User: The target is a Chloroflexota 1-acyl-sn-glycerol-3-phosphate acyltransferase: MTLSQKILLTICKPLLNILFFWKAEGRENIPLTGPFILVANHVHLLDPFFLLFSFPRWIHFMAKEELFRSPFLRPWLRWGGALSIRRRGKIKEKQELLKRTRNTLEQGLILGMFPEGSRSQDGKLKKGKPGSAVIASKANVPILPVGIVGTDKIKGISWLWKRPSIVINIGKPFRLPSTNNNMSKSQRELLTTQLMREIAALLPPEYQGVYKEHEH
The starting design is a 65-residue minibinder: PTEFEEFLEAARKQERDSDDPEVRESYRIAADRAERFREAVGPENDELALEFASILNFLILLIHQ

In silico complex, binder last:
Amino acid sequence: MTLSQKILLTICKPLLNILFFWKAEGRENIPLTGPFILVANHVHLLDPFFLLFSFPRWIHFMAKEELFRSPFLRPWLRWGGALSIRRRGKIKEKQELLKRTRNTLEQGLILGMFPEGSRSQDGKLKKGKPGSAVIASKANVPILPVGIVGTDKIKGISWLWKRPSIVINIGKPFRLPSTNNNMSKSQRELLTTQLMREIAALLPPEYQGVYKEHEH
Amino acid sequence: PTEFEEFLEAARKQERDSDDPEVRESYRIAADRAERFREAVGPENDELALEFASILNFLILLIHQ
Repeated sequence: MTLSQKILLTICKPLLNILFFWKAEGRENIPLTGPFILVANHVHLLDPFFLLFSFPRWIHFMAKEELFRSPFLRPWLRWGGALSIRRRGKIKEKQELLKRTRNTLEQGLILGMFPEGSRSQDGKLKKGKPGSAVIASKANVPILPVGIVGTDKIKGISWLWKRPSIVINIGKPFRLPSTNNNMSKSQRELLTTQLMREIAALLPPEYQGVYKEHEH
Repeated sequence: PTEFEEFLEAARKQERDSDDPEVRESYRIAADRAERFREAVGPENDELALEFASILNFLILLIHQ
């Protein structure tokens, strides 16, 4: 970890502990070494911070290019070693993104993704974007699913004295089928659904959204 | 302009333009404190000044979210 990352953890983590009742479940599932991809639902700007403070290893998140234009967000994104992405980029830009994600993983680092592509407005899991599944499948590394519960309660002024309860549910690592070949649209959608259902399984039914399913 | 100067200008814009008087006051205090800190640590330590300013903005987000 860099000096900036250590300062961020030393100062920001106690602030979160004062303002929130939060905990992480399933920390034993976190690979202690080697690269992996973390996938999580995304509801609140604070979600990356709860994830970083739940993990013994630094997570390098993917973030939309436009977020790097904010003077308020850019320092956090830069210090966090976030990877800039353009969702509607040309083939050349997509190939460069795949190269950058591969380089991150080859260094033994953790790549963090929010497959929904944006924050959920109602707290319910949205349809995943196929780019996340493509990156995860081509990377041929373990995928760690994480469910973030309770950050939808961080609204308005009332939370300052109520201390919302936040739970970070860390699931067991899994793998997607890996291929070097180009994937069809239906293959990308199938892999996306598989990935998103692993996240949904870590959420209470009311947060599972479009991936809510009935078993048995 | 430096990344600190871009941050400071954005904070001063919130001080001037935010709809909430408490948010305006918070950004005024944060911008004043960040500027004083930068003066104290000197221009060779702009990254440290930016870290300080960004922590103040984190507090503002927590208070006013």
Where do they meet?

Model: Binder helix 3 lies along a hydrophobic target surface that includes L46, F49, W76 and W79. Helices 1 and 2 help surround target F72, and binder glutamates pair with target R74 and R78. All structures and outcomes here are computed, not measured.

User: What does F58A/L62F do?

Model: Binder F58 rests against target C12, L15, L16, L46, F49 and W76, and binder L62 against target L19, F20, L46 and W159. The pair is predicted to be harmful. The mutant has no reliable placement, perhaps because a ring at 62 cannot replace one lost at 58.

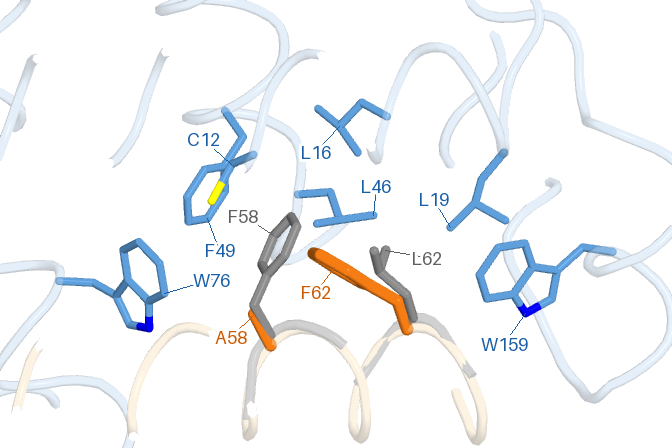
F58A/L62F overlaid on the earlier pose near target L46, F49 and W159, with old side chains gray, new ones orange and target residues blue. Dashes in these pictures mark polar contacts in a single prediction; the discussion ignores those that don't recur across predictions.

User: And E51M?

Model: Binder E51 touches target S4 and W79, hydrogen-bonding to the serine. This substitution is expected to help greatly, and the mutant becomes the running best. Methionine keeps both neighbors and adds target I7 and L8, although binder Q65 loses its backbone hydrogen bonds to target G156 and W159. A flexible nonpolar chain probably suits this greasy patch better than a charge.

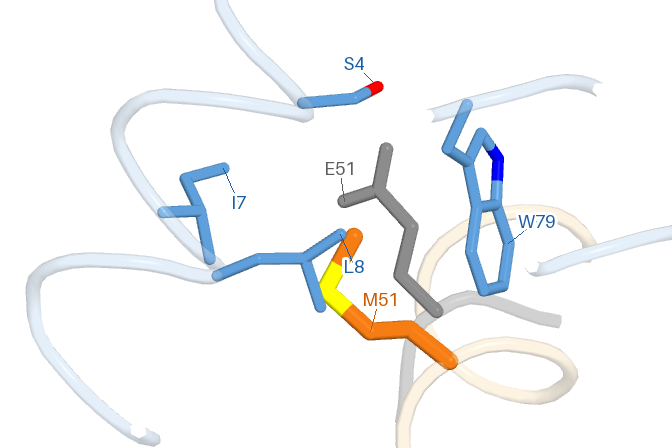
E51M beside target S4, I7, L8 and W79.

User: What about A11D/E47D?

Model: Binder A11 touches target F72, while binder E47 forms a salt bridge with target R78 and a hydrogen bond with W79. By the model, this mutant is less likely to bind. D11 still meets the ring, but D47 only grazes target W79. The shorter acid may lack reach, and a charge beside target F72 may also cost something.

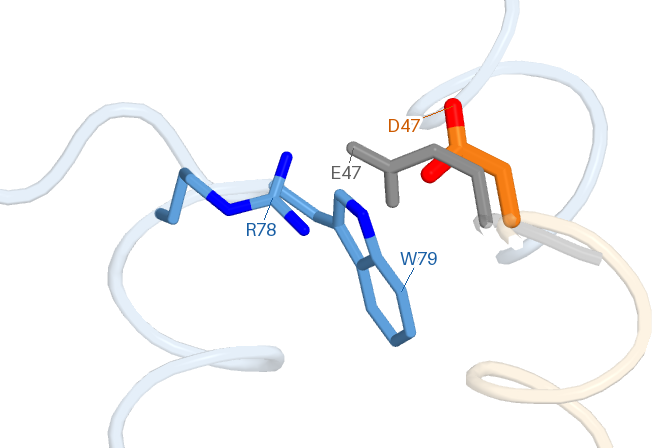
E47D with target R78 and W79.

User: How does E6R/M51A fare?

Model: Binder E6 pairs with target R74, and M51 contacts target S4, I7, L8 and W79. Together the substitutions are expected to hurt badly. R6 merely brushes target P71, and A51 retains only target W79. Both the lost salt bridge and the lost packing could contribute.

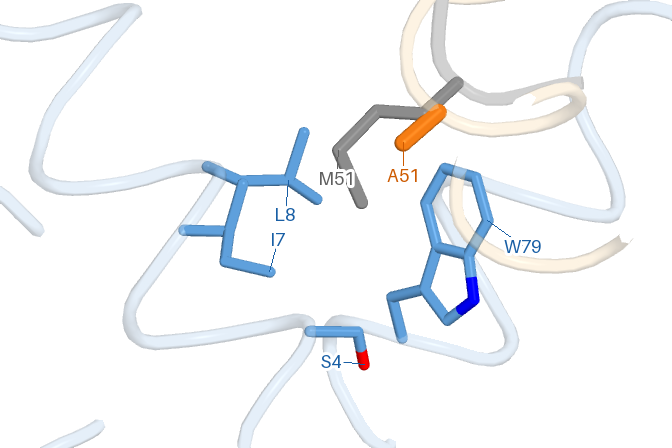
M51A with target S4, I7, L8 and W79.

User: What happens with S54I?

Model: Binder S54 sits against target W76 and W79. Isoleucine is predicted to be very harmful. No dependable complex emerges, possibly because a branched side chain is too bulky beside the tryptophans.

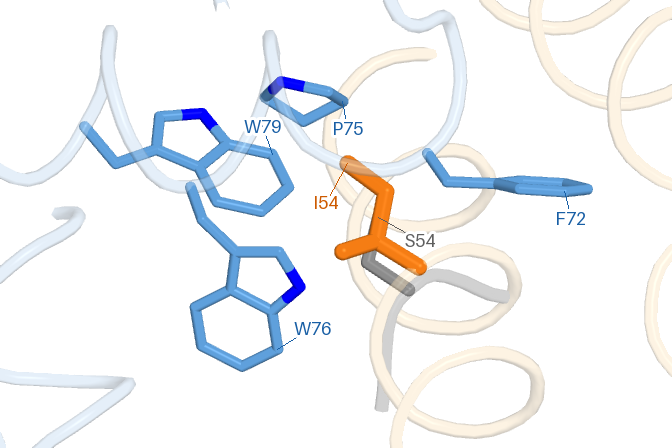
S54I overlaid on the earlier pose, near target W76 and W79.

User: And F7N/Y27V?

Model: Binder F7 and Y27 both lean on target F72. The model makes this mutant much less likely to bind. Its position is uncertain, but removing both rings plausibly dismantles the cradle for that phenylalanine.

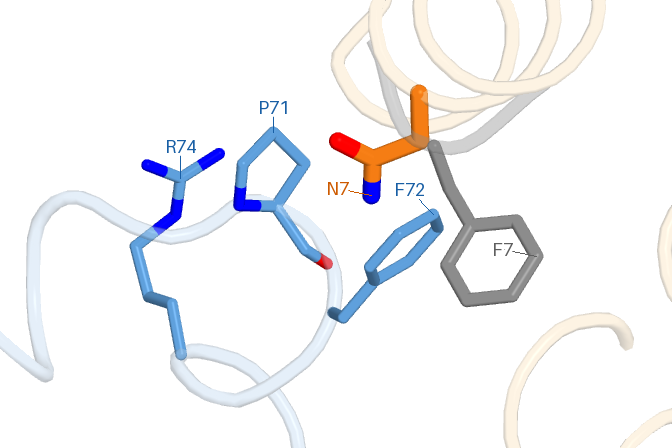
F7N overlaid on the earlier pose, near target P71, F72 and R74.

User: What about N57Y/L59I/L62M?

Model: Binder N57 touches target F72, L59 skims target L15, and L62 contacts target L46, with a backbone hydrogen bond to W159. The set is predicted to be harmless but no real gain, so the running best stands. Y57 keeps target F72, I59 has no stable contact, and M62 meets target H44, L46 and W159. Small gains and losses may cancel.

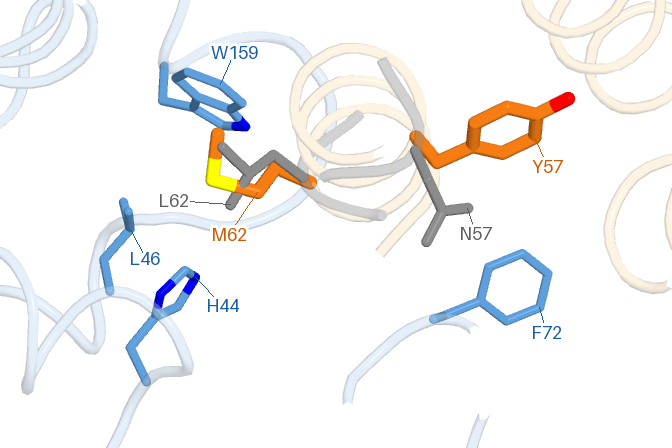
L62M and N57Y with target H44, L46, F72 and W159.

User: What does E47I do?

Model: Binder E47 makes polar links to target R78 and W79. Replacing it this way is expected to hurt severely. The model cannot place the mutant with confidence. Isoleucine can form neither link, and together with the aspartate mutant this suggests that both charge and reach matter.

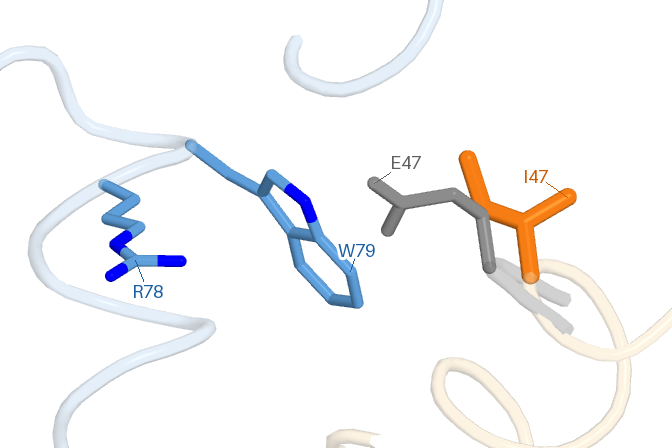
E47I beside target R78 and W79.

User: And E6W/S54V?

Model: Binder E6 bridges to target R74, and S54 nestles against target W76 and W79. This combination is predicted to be very harmful. There is no trustworthy pose to inspect. Valine may crowd the tryptophans, but the missing acid could matter too.

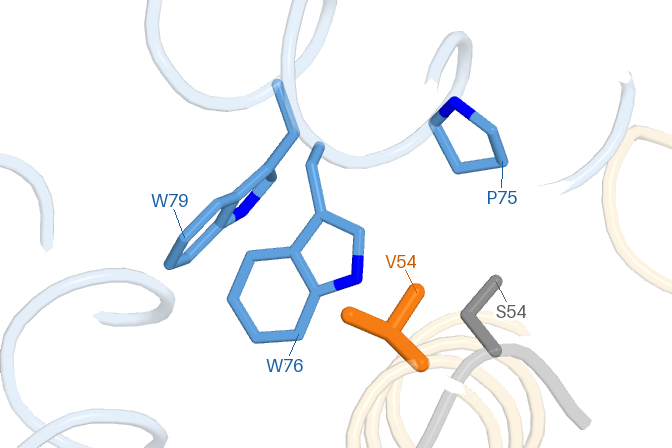
S54V with target P75, W76 and W79.

User: How about A10M/L50F/S54R?

Model: Binder A10 touches target P71 and F72, L50 touches target P75 and W79, and S54 adjoins target W76 and W79. Binding is far less likely, by the model. The mutant finds no convincing arrangement. All three side chains grow, so crowding is plausible, though none can be blamed alone.

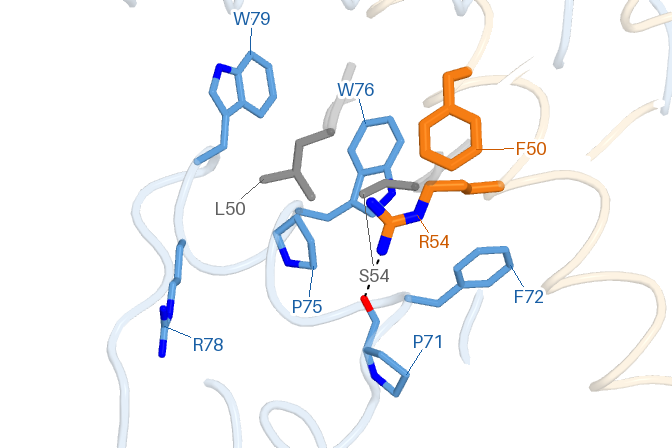
S54R and L50F overlaid on the earlier pose, near target P75, W76 and W79.

User: What does D19S/D20N do?

Model: Both aspartates lie in a binder loop with no lasting target contact. The pair is predicted to be helpful and joins E51M in the running best. The new residues make no steady contact either, so the interface does not explain the gain.

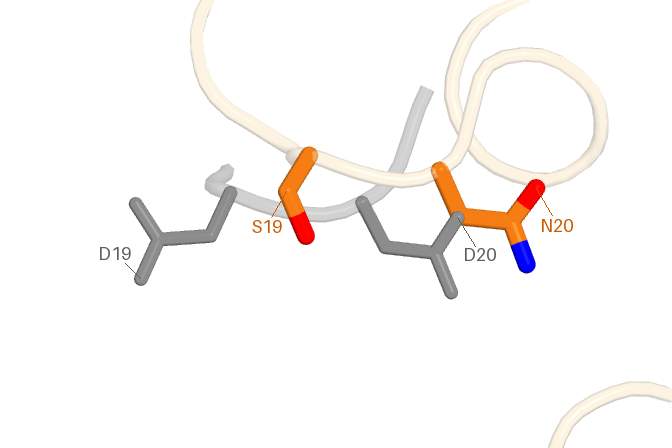
D19S/D20N, with no target residue close enough to draw.

User: And E3D/F58G?

Model: Binder E3 pairs with target R74 and R78, while F58 now rests on target L46 and F49. These substitutions are expected to hurt. D3 keeps both salt bridges, but G58 loses hold of the target. Binder E47 also gives up its bridge to target R78 while gaining packing against W79. The missing ring is a likely cause, and glycine may loosen the helix.

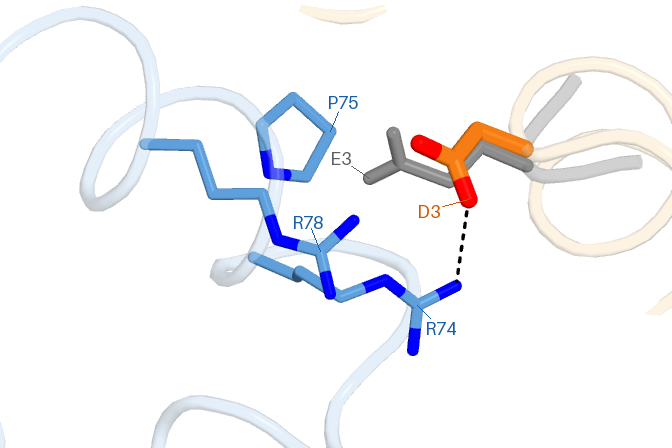
E3D with target R74, P75 and R78.

User: What about I63A?

Model: Binder I63 lightly brushes target G156, I157 and L160. The model rates the mutant less likely to bind. Alanine still grazes target G156 and I157, and such faint contacts do little to explain the loss.

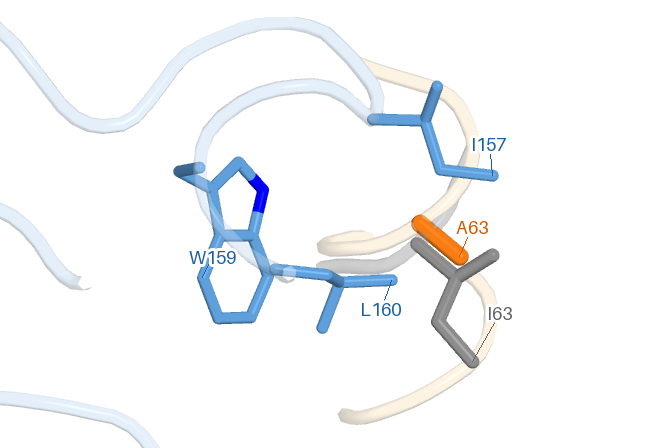
I63A near target I157, W159 and L160.

User: How does E22D/A30V/L61E fare?

Model: Binder E22 and A30 in helix 2, and L61 in helix 3, have no consistent target partners. The trio is expected to help and is carried into the running best. The new residues also lack partners. Elsewhere, binder E47 gains packing against target W79, and binder N57 leaves target F72. The benefit may be indirect and cannot be assigned to one substitution.

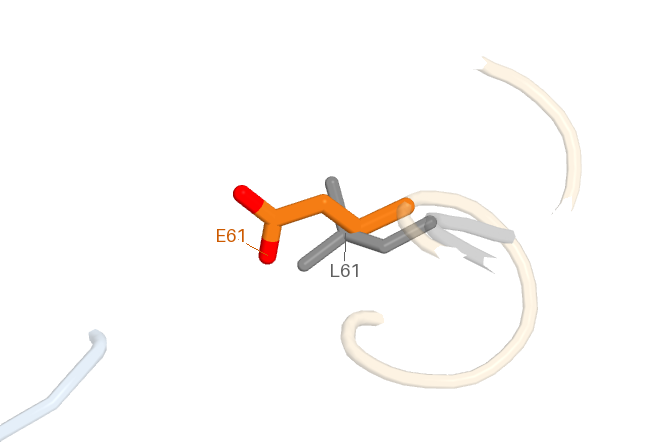
L61E, with no target residue near enough to show.

User: And L62Y?

Model: In the running best, binder L62 contacts target L46. Tyrosine is predicted to be strongly harmful. It leaves that leucine for target H44 and W159. Methionine reaches those too but keeps target L46, so a rigid ring may be a poorer fit than an aliphatic chain.

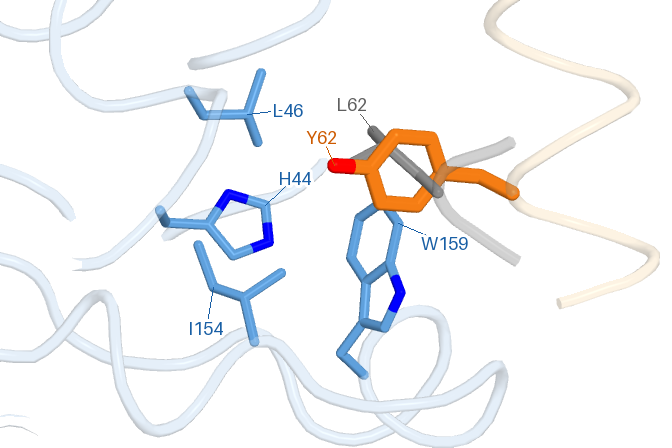
L62Y with target H44, L46, I154 and W159.

User: Which design is best overall?

Model: The one carrying D19S/D20N/E22D/A30V/E51M/L61E, which by the model is far more likely to bind than the start: PTEFEEFLEAARKQERDSSNPDVRESYRIVADRAERFREAVGPENDELALMFASILNFLIELIHQ

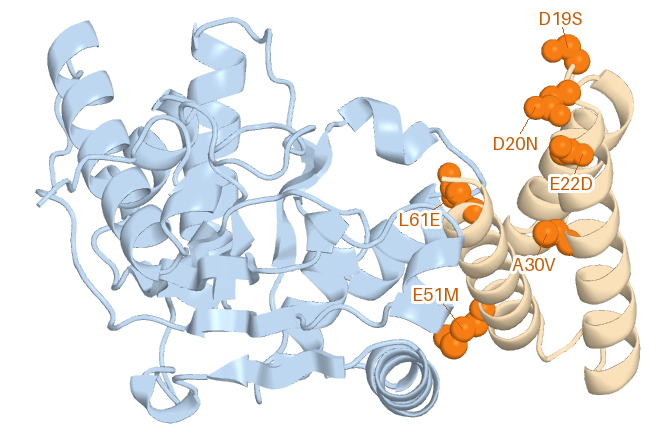
The whole final complex, with the target pale blue, the binder pale orange and side chains that differ from the start as orange spheres.

User: What does this target want from a binder?

Model: The predictions favor a nonpolar face on binder helix 3. Methionine at 51, reaching target I7 and L8, is the clearest gain. Alongside it, they favor a small serine at 54 against target W76 and W79, an aliphatic chain at 62 against target L46, and glutamate at 47 for target R78 and W79.

Evidence from combined substitutions also supports keeping binder L50 and F58 on the hydrophobic surface, F7 and Y27 around target F72, and an acid at 6 facing target R74. The predictions disfavor bulk at binder position 54, rings at 62, a shortened or nonpolar residue at 47, and trimming 51, 58 or 63. Positions outside the interface can also improve the modelled binding, for reasons the contacts leave open.